Side-chain edits in a minibinder for a RuvB winged helix domain

The starting design was a 92-residue minibinder that laid two helices against its target, a bacterial RuvB C-terminal winged helix domain-containing protein. All structures and all gains, losses and ties described here were estimated by computation, not measured.

Target sequence: MGIDRGGLDRLDQRILRSLTESFAGKAVGLNTLAAAVGEDPFNLEEQYEPFLLNNGFIQKTPRGRMATQRAFRHLGVPHPSLQEDAS

Starting binder sequence: SEREIRRLQRQIRKVKVVFNPIYVRYQGLQDEANDLELALEDPAAGLSEGEKAEVRKRIRKLKAQAEKLRQKLRPLNAEIRKLQRQLRRAQQ

Computed backbone of the complex, before any changes:
Amino acid sequence: MGIDRGGLDRLDQRILRSLTESFAGKAVGLNTLAAAVGEDPFNLEEQYEPFLLNNGFIQKTPRGRMATQRAFRHLGVPHPSLQEDAS
Amino acid sequence: SEREIRRLQRQIRKVKVVFNPIYVRYQGLQDEANDLELALEDPAAGLSEGEKAEVRKRIRKLKAQAEKLRQKLRPLNAEIRKLQRQLRRAQQ
């Protein structure tokens, strides 16, 4: 189970599913991610990223945001190789 | 009602007229800081330790400027979200 066991609302889940499934763990820019999940970029950055960062579901790099191994495990998505470009 | 929906949509647009130019400047500062962070990580850039120190100083300045704009953007964003909640209720 675990849809909400990490305290994730529906947009949190869309963010993580996008980063794990659609972008396959690659780093994604804020504007691209916001468009993918249907949210204003500033609102995504202000209201959603702090929780996801603080709880270890995403990490923020100069190349963008990417899902962590915890996000893949939480959603039950097979984790791709980490040798892909994460910077 | 449809009249209330149109009023709320107009109010959201009015706040965005103020928000959008500040956001563009905010994005530009963040983009420049990200580009400089990439240069610090790139061994091919050939930066000396002195050059890295200047780049880190520039990054700190850009981030401080962006934070000031973020402080201005926060209340505008909160107003937009408040109006959006009212709009959703009016559309039910």

The binder surrounded target F42 with F19, Y23 and Y26 from its first helix and R70, L73 and N77 from its second. Binder R70, R74 and R81 formed salt bridges among the target's acidic E39, E45 and E46, while binder Y26, Q27 and N77 hydrogen-bonded to target E45, N31 and N43, respectively. Farther along the first helix, binder E37, L38 and E41 lay against the target loop containing P62. Each variant was made by editing the best binder so far, the incumbent, and was compared with it.

The first variant combined E37K and E41D, at two glutamates that rested on target P62. It was less likely to bind, by the model. K37 still reached the proline, but D41 had no stable target contact, and binder Y23 gained a hydrogen bond to the backbone of target F42. Aspartate may have been too short, though the charge reversal at 37 could also have mattered.

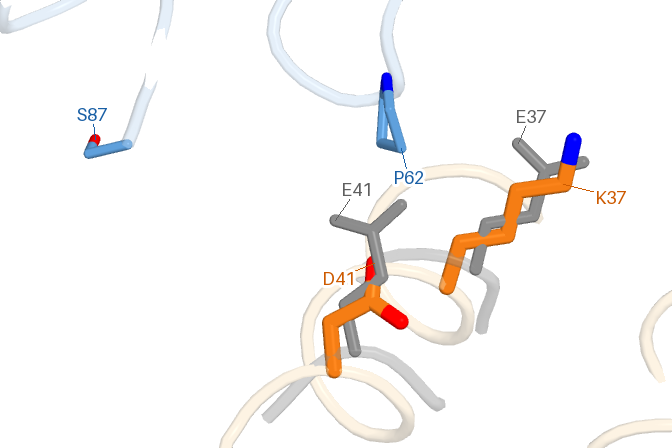
E37K and E41D near target P62 and S87, with old side chains in gray, new ones in orange and target residues in blue. Only one of the repeated predictions is pictured each time, with dashes for its possible hydrogen bonds; the text follows the consensus of the predictions, so the two can differ.

L73F and R74D replaced a leucine touching target F42 and an arginine paired with target E46. The model made this variant far less likely to bind and could not place it reliably. An aspartate facing E46 would turn attraction into repulsion, and the larger phenylalanine might have crowded F42.

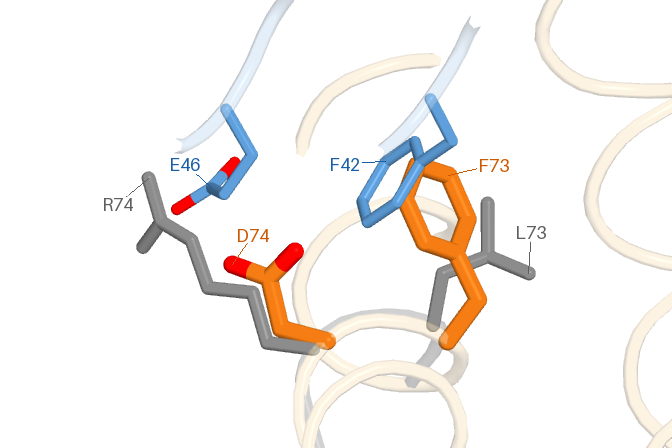
R74D and L73F, overlaid on the incumbent's pose, with target F42 and E46.

Y26V and R70Y altered two residues that each touched target F42 and E45. The tyrosine had hydrogen-bonded to E45, and the arginine had formed salt bridges with both E45 and target E46. Binding became much less likely, by the model, and no dependable pose emerged. Valine cannot supply that hydrogen bond, nor tyrosine the positive charge, so either loss could have contributed.

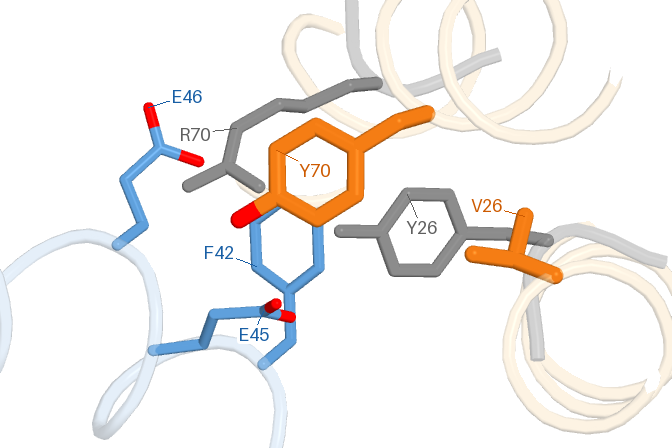
R70Y and Y26V beside target F42, E45 and E46.

R74Y, made alone, changed the arginine that lay against target E46 and paired with its charge. This variant was far less likely to bind in the model, which left its placement uncertain. With no second edit involved, the result pointed to R74 itself, probably through its salt bridge.

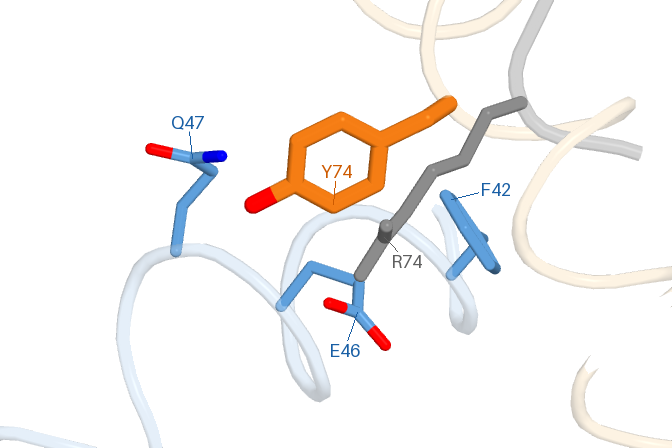
R74Y with target F42, E46 and Q47.

F19K and N77L changed two neighbors of target F42, of which the asparagine also hydrogen-bonded to target N43. The predicted likelihood of binding fell sharply, and there was no trustworthy pose. Plausibly the pair exchanged polarity in unsuitable places, putting a charge beside a hydrophobic ring and a hydrocarbon where a hydrogen bond had been.

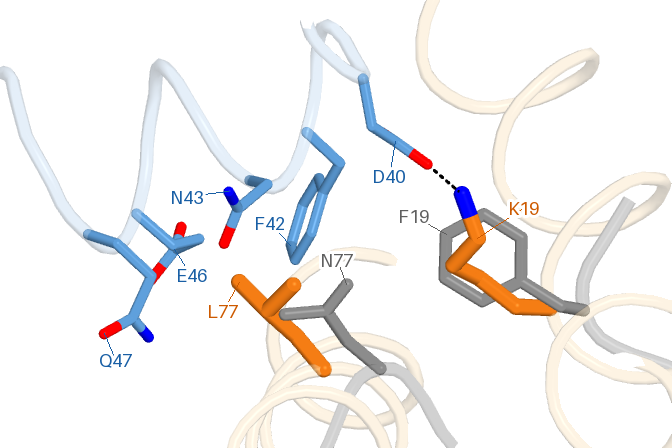
N77L and F19K near target D40, F42, N43, E46 and Q47.

N77K and R81K put lysines in place of the asparagine bonded to target N43 and the arginine that touched N43 and paired with target E39. By the model, the variant was much less likely to bind. Its position on the target was unresolved, but positive charge alone evidently did not suffice near this acidic surface. Lysine may have been too long to replace the amide at 77.

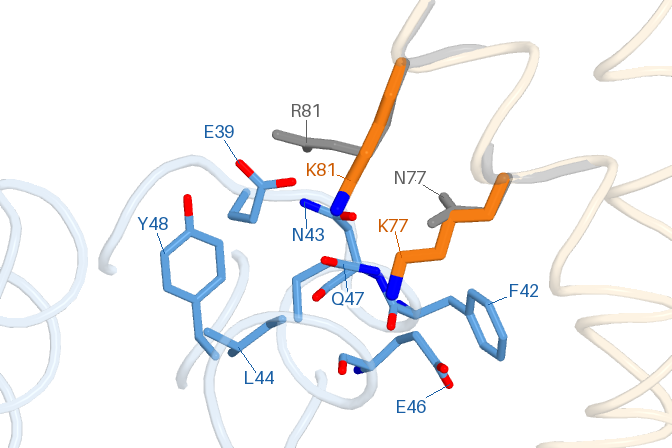
N77K and R81K, overlaid on the incumbent's pose, with target residues including E39, F42 and N43.

Y26W and R81E changed the tyrosine contacting target F42 and E45, along with the arginine paired with target E39. The model rated binding far less likely and offered no reliable arrangement. Tryptophan is bulkier and lacks tyrosine's hydroxyl, while a glutamate at 81 could have repelled E39. The two effects could not be separated.

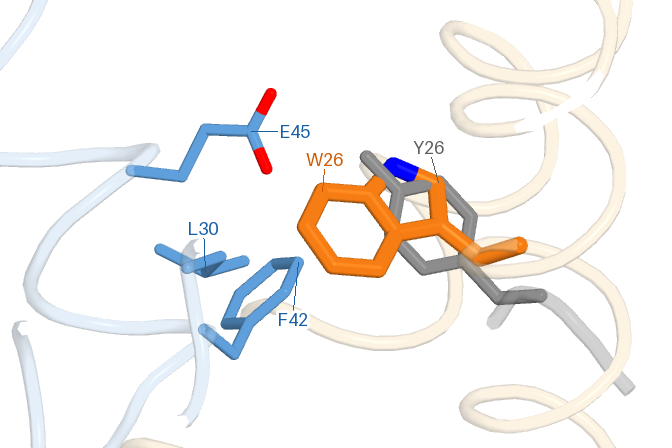
Y26W beside target L30, F42 and E45.

N34V replaced an asparagine that only grazed target P62, and R74K accompanied it at the salt bridge to target E46. This pair was also far less likely to bind, by the model, with no convincing pose. Lysine kept the charge, so arginine's longer reach and broad hydrogen-bonding head may have mattered, although the valine could have been responsible instead.

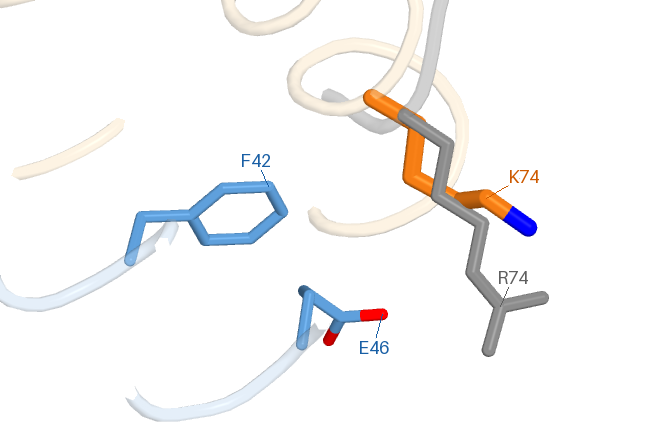
R74K with target F42 and E46.

E41R and L73V changed a glutamate on target P62 and a leucine on target F42. The variant came out less likely to bind in the model. Both new residues kept those contacts, but binder R70 lost its contact with F42 and its salt bridge to target E45. The smaller valine may have loosened the packing around the nearby arginine.

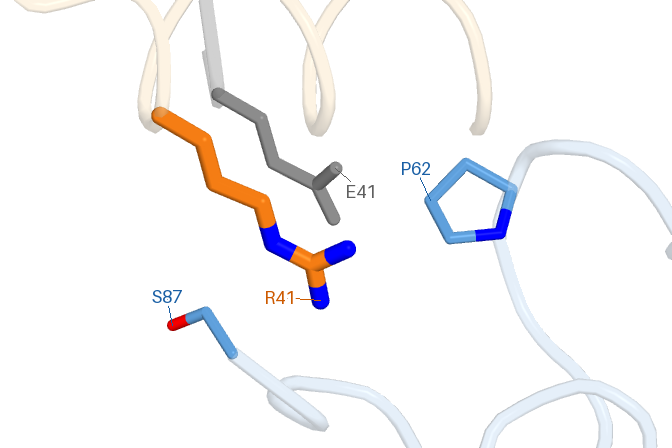
E41R near target P62 and S87.

L38Y and R81N replaced the leucine lying against target P62 and R63 and the arginine reaching target E39 and N43. Binding was less likely, by the model, and the pose was too uncertain to assign contacts. Tyrosine might have fitted the loop poorly, or asparagine might have been too short to reach a partner.

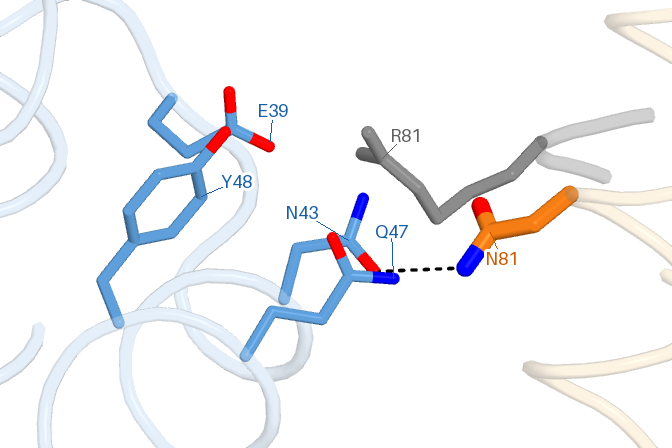
R81N near target E39, N43, Q47 and Y48.

Y26H and E37D shortened the tyrosine that touched target F42 and hydrogen-bonded to target E45, and the glutamate resting on target P62. The model judged the result less likely to bind. H26 only brushed E45, and D37 scarcely met P62, suggesting that both positions needed more reach.

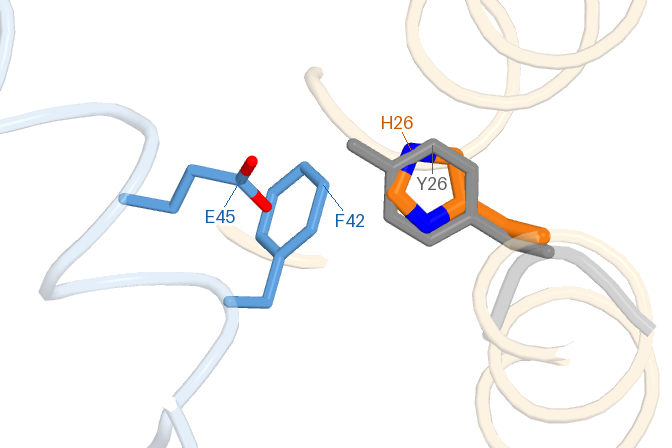
Y26H with target F42 and E45.

E37I and R81Q changed that same glutamate on target P62 and the arginine paired with target E39. This variant was more likely to bind, by the model, and became the incumbent. I37 lay against the proline, a reasonable match of hydrophobic surfaces. Q81 gave up the salt bridge but hydrogen-bonded to target D40 and stayed against target N43, which binder N77 now packed against as well. Neither edit could be credited alone, but a positive charge at 81 was evidently dispensable.

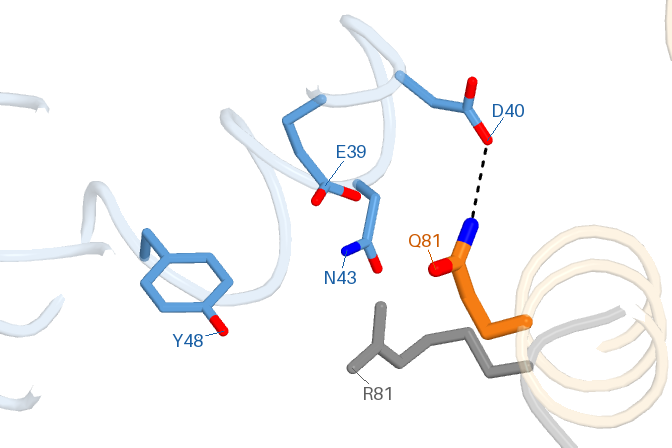
R81Q with target E39, D40, N43 and Y48.

E41M and Q84K edited two residues that, in the new incumbent, only skimmed target P62 and D40, respectively. The modelled likelihood of binding rose, and both edits were carried forward. M41 remained marginal, whereas K84 formed a salt bridge with D40, and binder R74 gained contact with target F42. The added charge pair was the more apparent explanation, though removing an acid at 41 might also have helped.

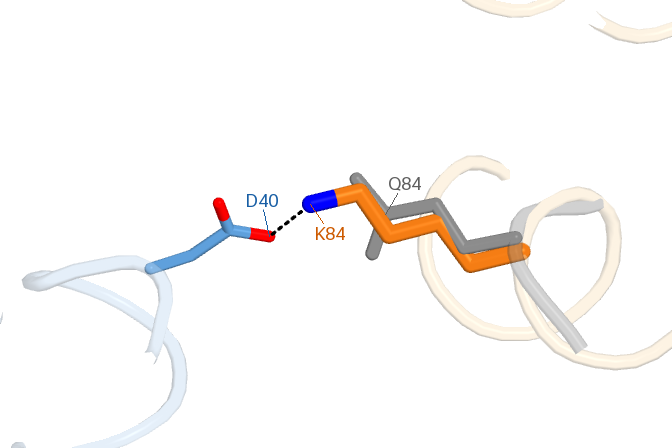
Q84K beside target D40.

L38K and R70L replaced the leucine on target P62 and R63 and the arginine that now touched target F42 and paired with target E46. By the model, binding was far less likely. The binder shifted, K38 had no lasting contact, and L70 kept only F42. Binder Y26 lost its F42 contact and its hydrogen bond to target E45, and binder Q27 lost its bond to target N31. Removing the salt bridge, or bringing a positive charge toward R63, may have unsettled the whole interface.

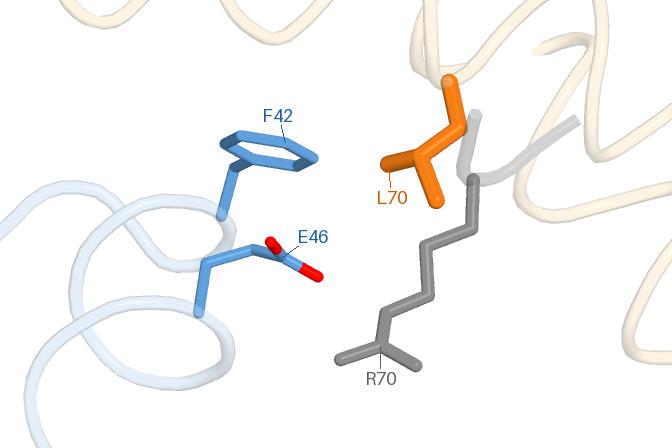
R70L with target F42 and E46.

L38Y and R74Y were then combined, replacing the leucine against target P62 and R63 and the arginine contacting target F42 and E46. The model found this variant less likely to bind. Y38 kept P62 but not R63, and Y74 only grazed target F42, E46 and Q47. Binder N34 and I37 came off P62, and binder Y26 lost its hydrogen bond to target E45. A new salt bridge from binder K16 to target D40 apparently did not compensate for these losses and the missing charge pair at 74.

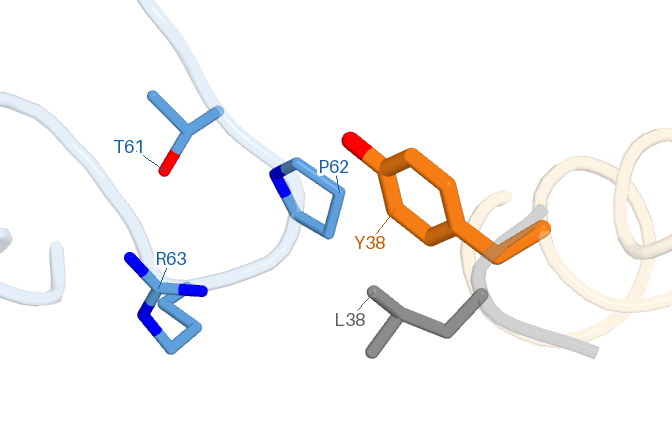
L38Y beside target T61, P62 and R63.

R70E reversed the charge of the arginine lying on target F42 and paired with target E46. On its own, it made the binder far less likely to bind, by the model. E70 still touched F42 but placed a negative charge close to E46. Packing was evidently not enough here, and repulsion replacing attraction was the likely cause.

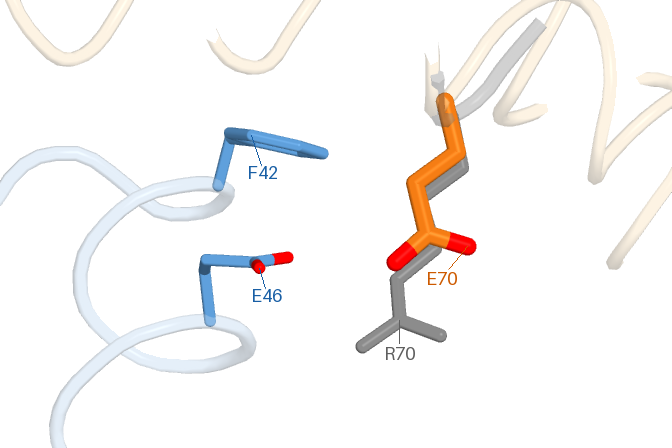
R70E with target F42 and E46.

Y23F removed the hydroxyl from a tyrosine resting on target F42. The model rated the variant more likely to bind, and it became the incumbent. F23 touched target P41 as well as F42, and binder Q30 gained a hydrogen bond to target E45. A wholly nonpolar ring probably settled more easily against the proline and phenylalanine.

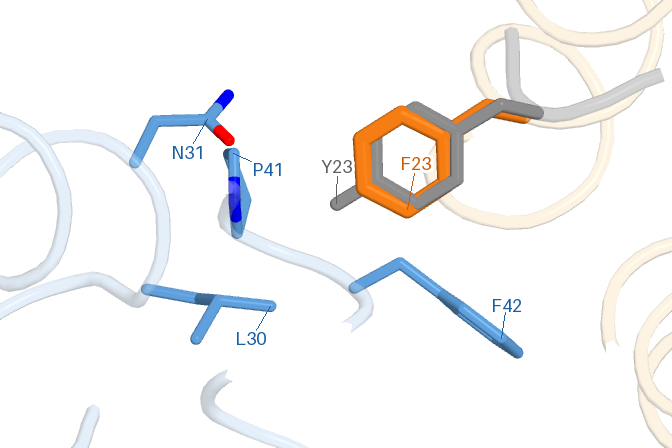
Y23F among target L30, N31, P41 and F42.

Q30H replaced the glutamine that had just gained that bond to target E45. The variant was about as likely to bind as the incumbent, by the model, and was not kept. H30 made no consistent target contact, which suggested that the hydrogen bond contributed little.

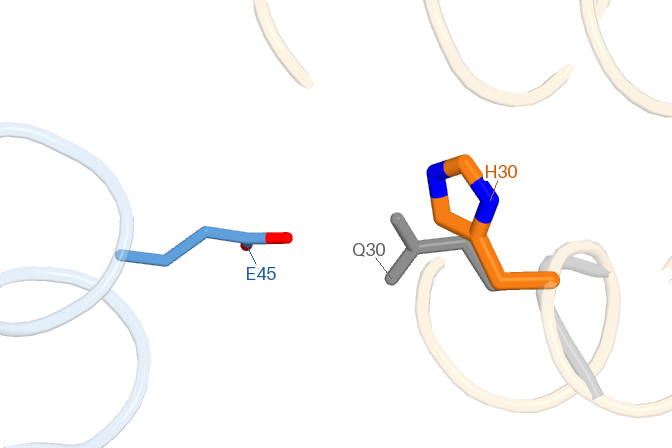
Q30H near target E45.

The best design overall carried Y23F, E37I, E41M, R81Q and Q84K. By the model, it was far more likely to bind than the starting design, and its interface was predicted with confidence.

Final binder sequence: SEREIRRLQRQIRKVKVVFNPIFVRYQGLQDEANDLILALMDPAAGLSEGEKAEVRKRIRKLKAQAEKLRQKLRPLNAEIQKLKRQLRRAQQ

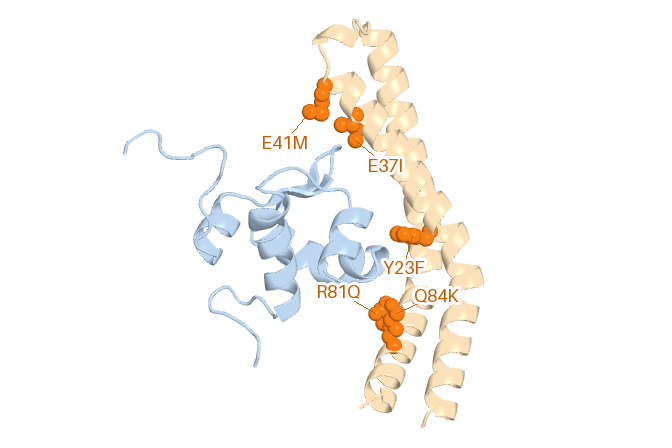
The final complex, with the target in pale blue, the binder in pale orange and side chains that differ from the start as orange spheres.

The predictions favored a binder that enclosed target F42 in nonpolar surface and answered the acids around it. Binder F19, F23, Y26 and L73 supplied much of that surface, with phenylalanine preferred to tyrosine at 23. Arginines at 70 and 74 touched F42 while pairing with target E46, and single edits supported the importance of both. Binder Y26 and N77 added hydrogen bonds to target E45 and N43, and every variant that changed either fared worse, although always with a second edit present. Binder Q27 bonded to target N31, but was never varied.

At the edges, the predictions favored binder Q81 and K84 facing target D40, and hydrophobic I37 and L38 against the target's P62 loop, all on evidence from paired edits. Position 30 tolerated the loss of its hydrogen bond. The changes to avoid, by the model, were acids facing the target's acidic patch and any replacement of the two arginines at E46, with more tentative warnings against shorter side chains at 26 and 37 and against lysine or tyrosine at 38.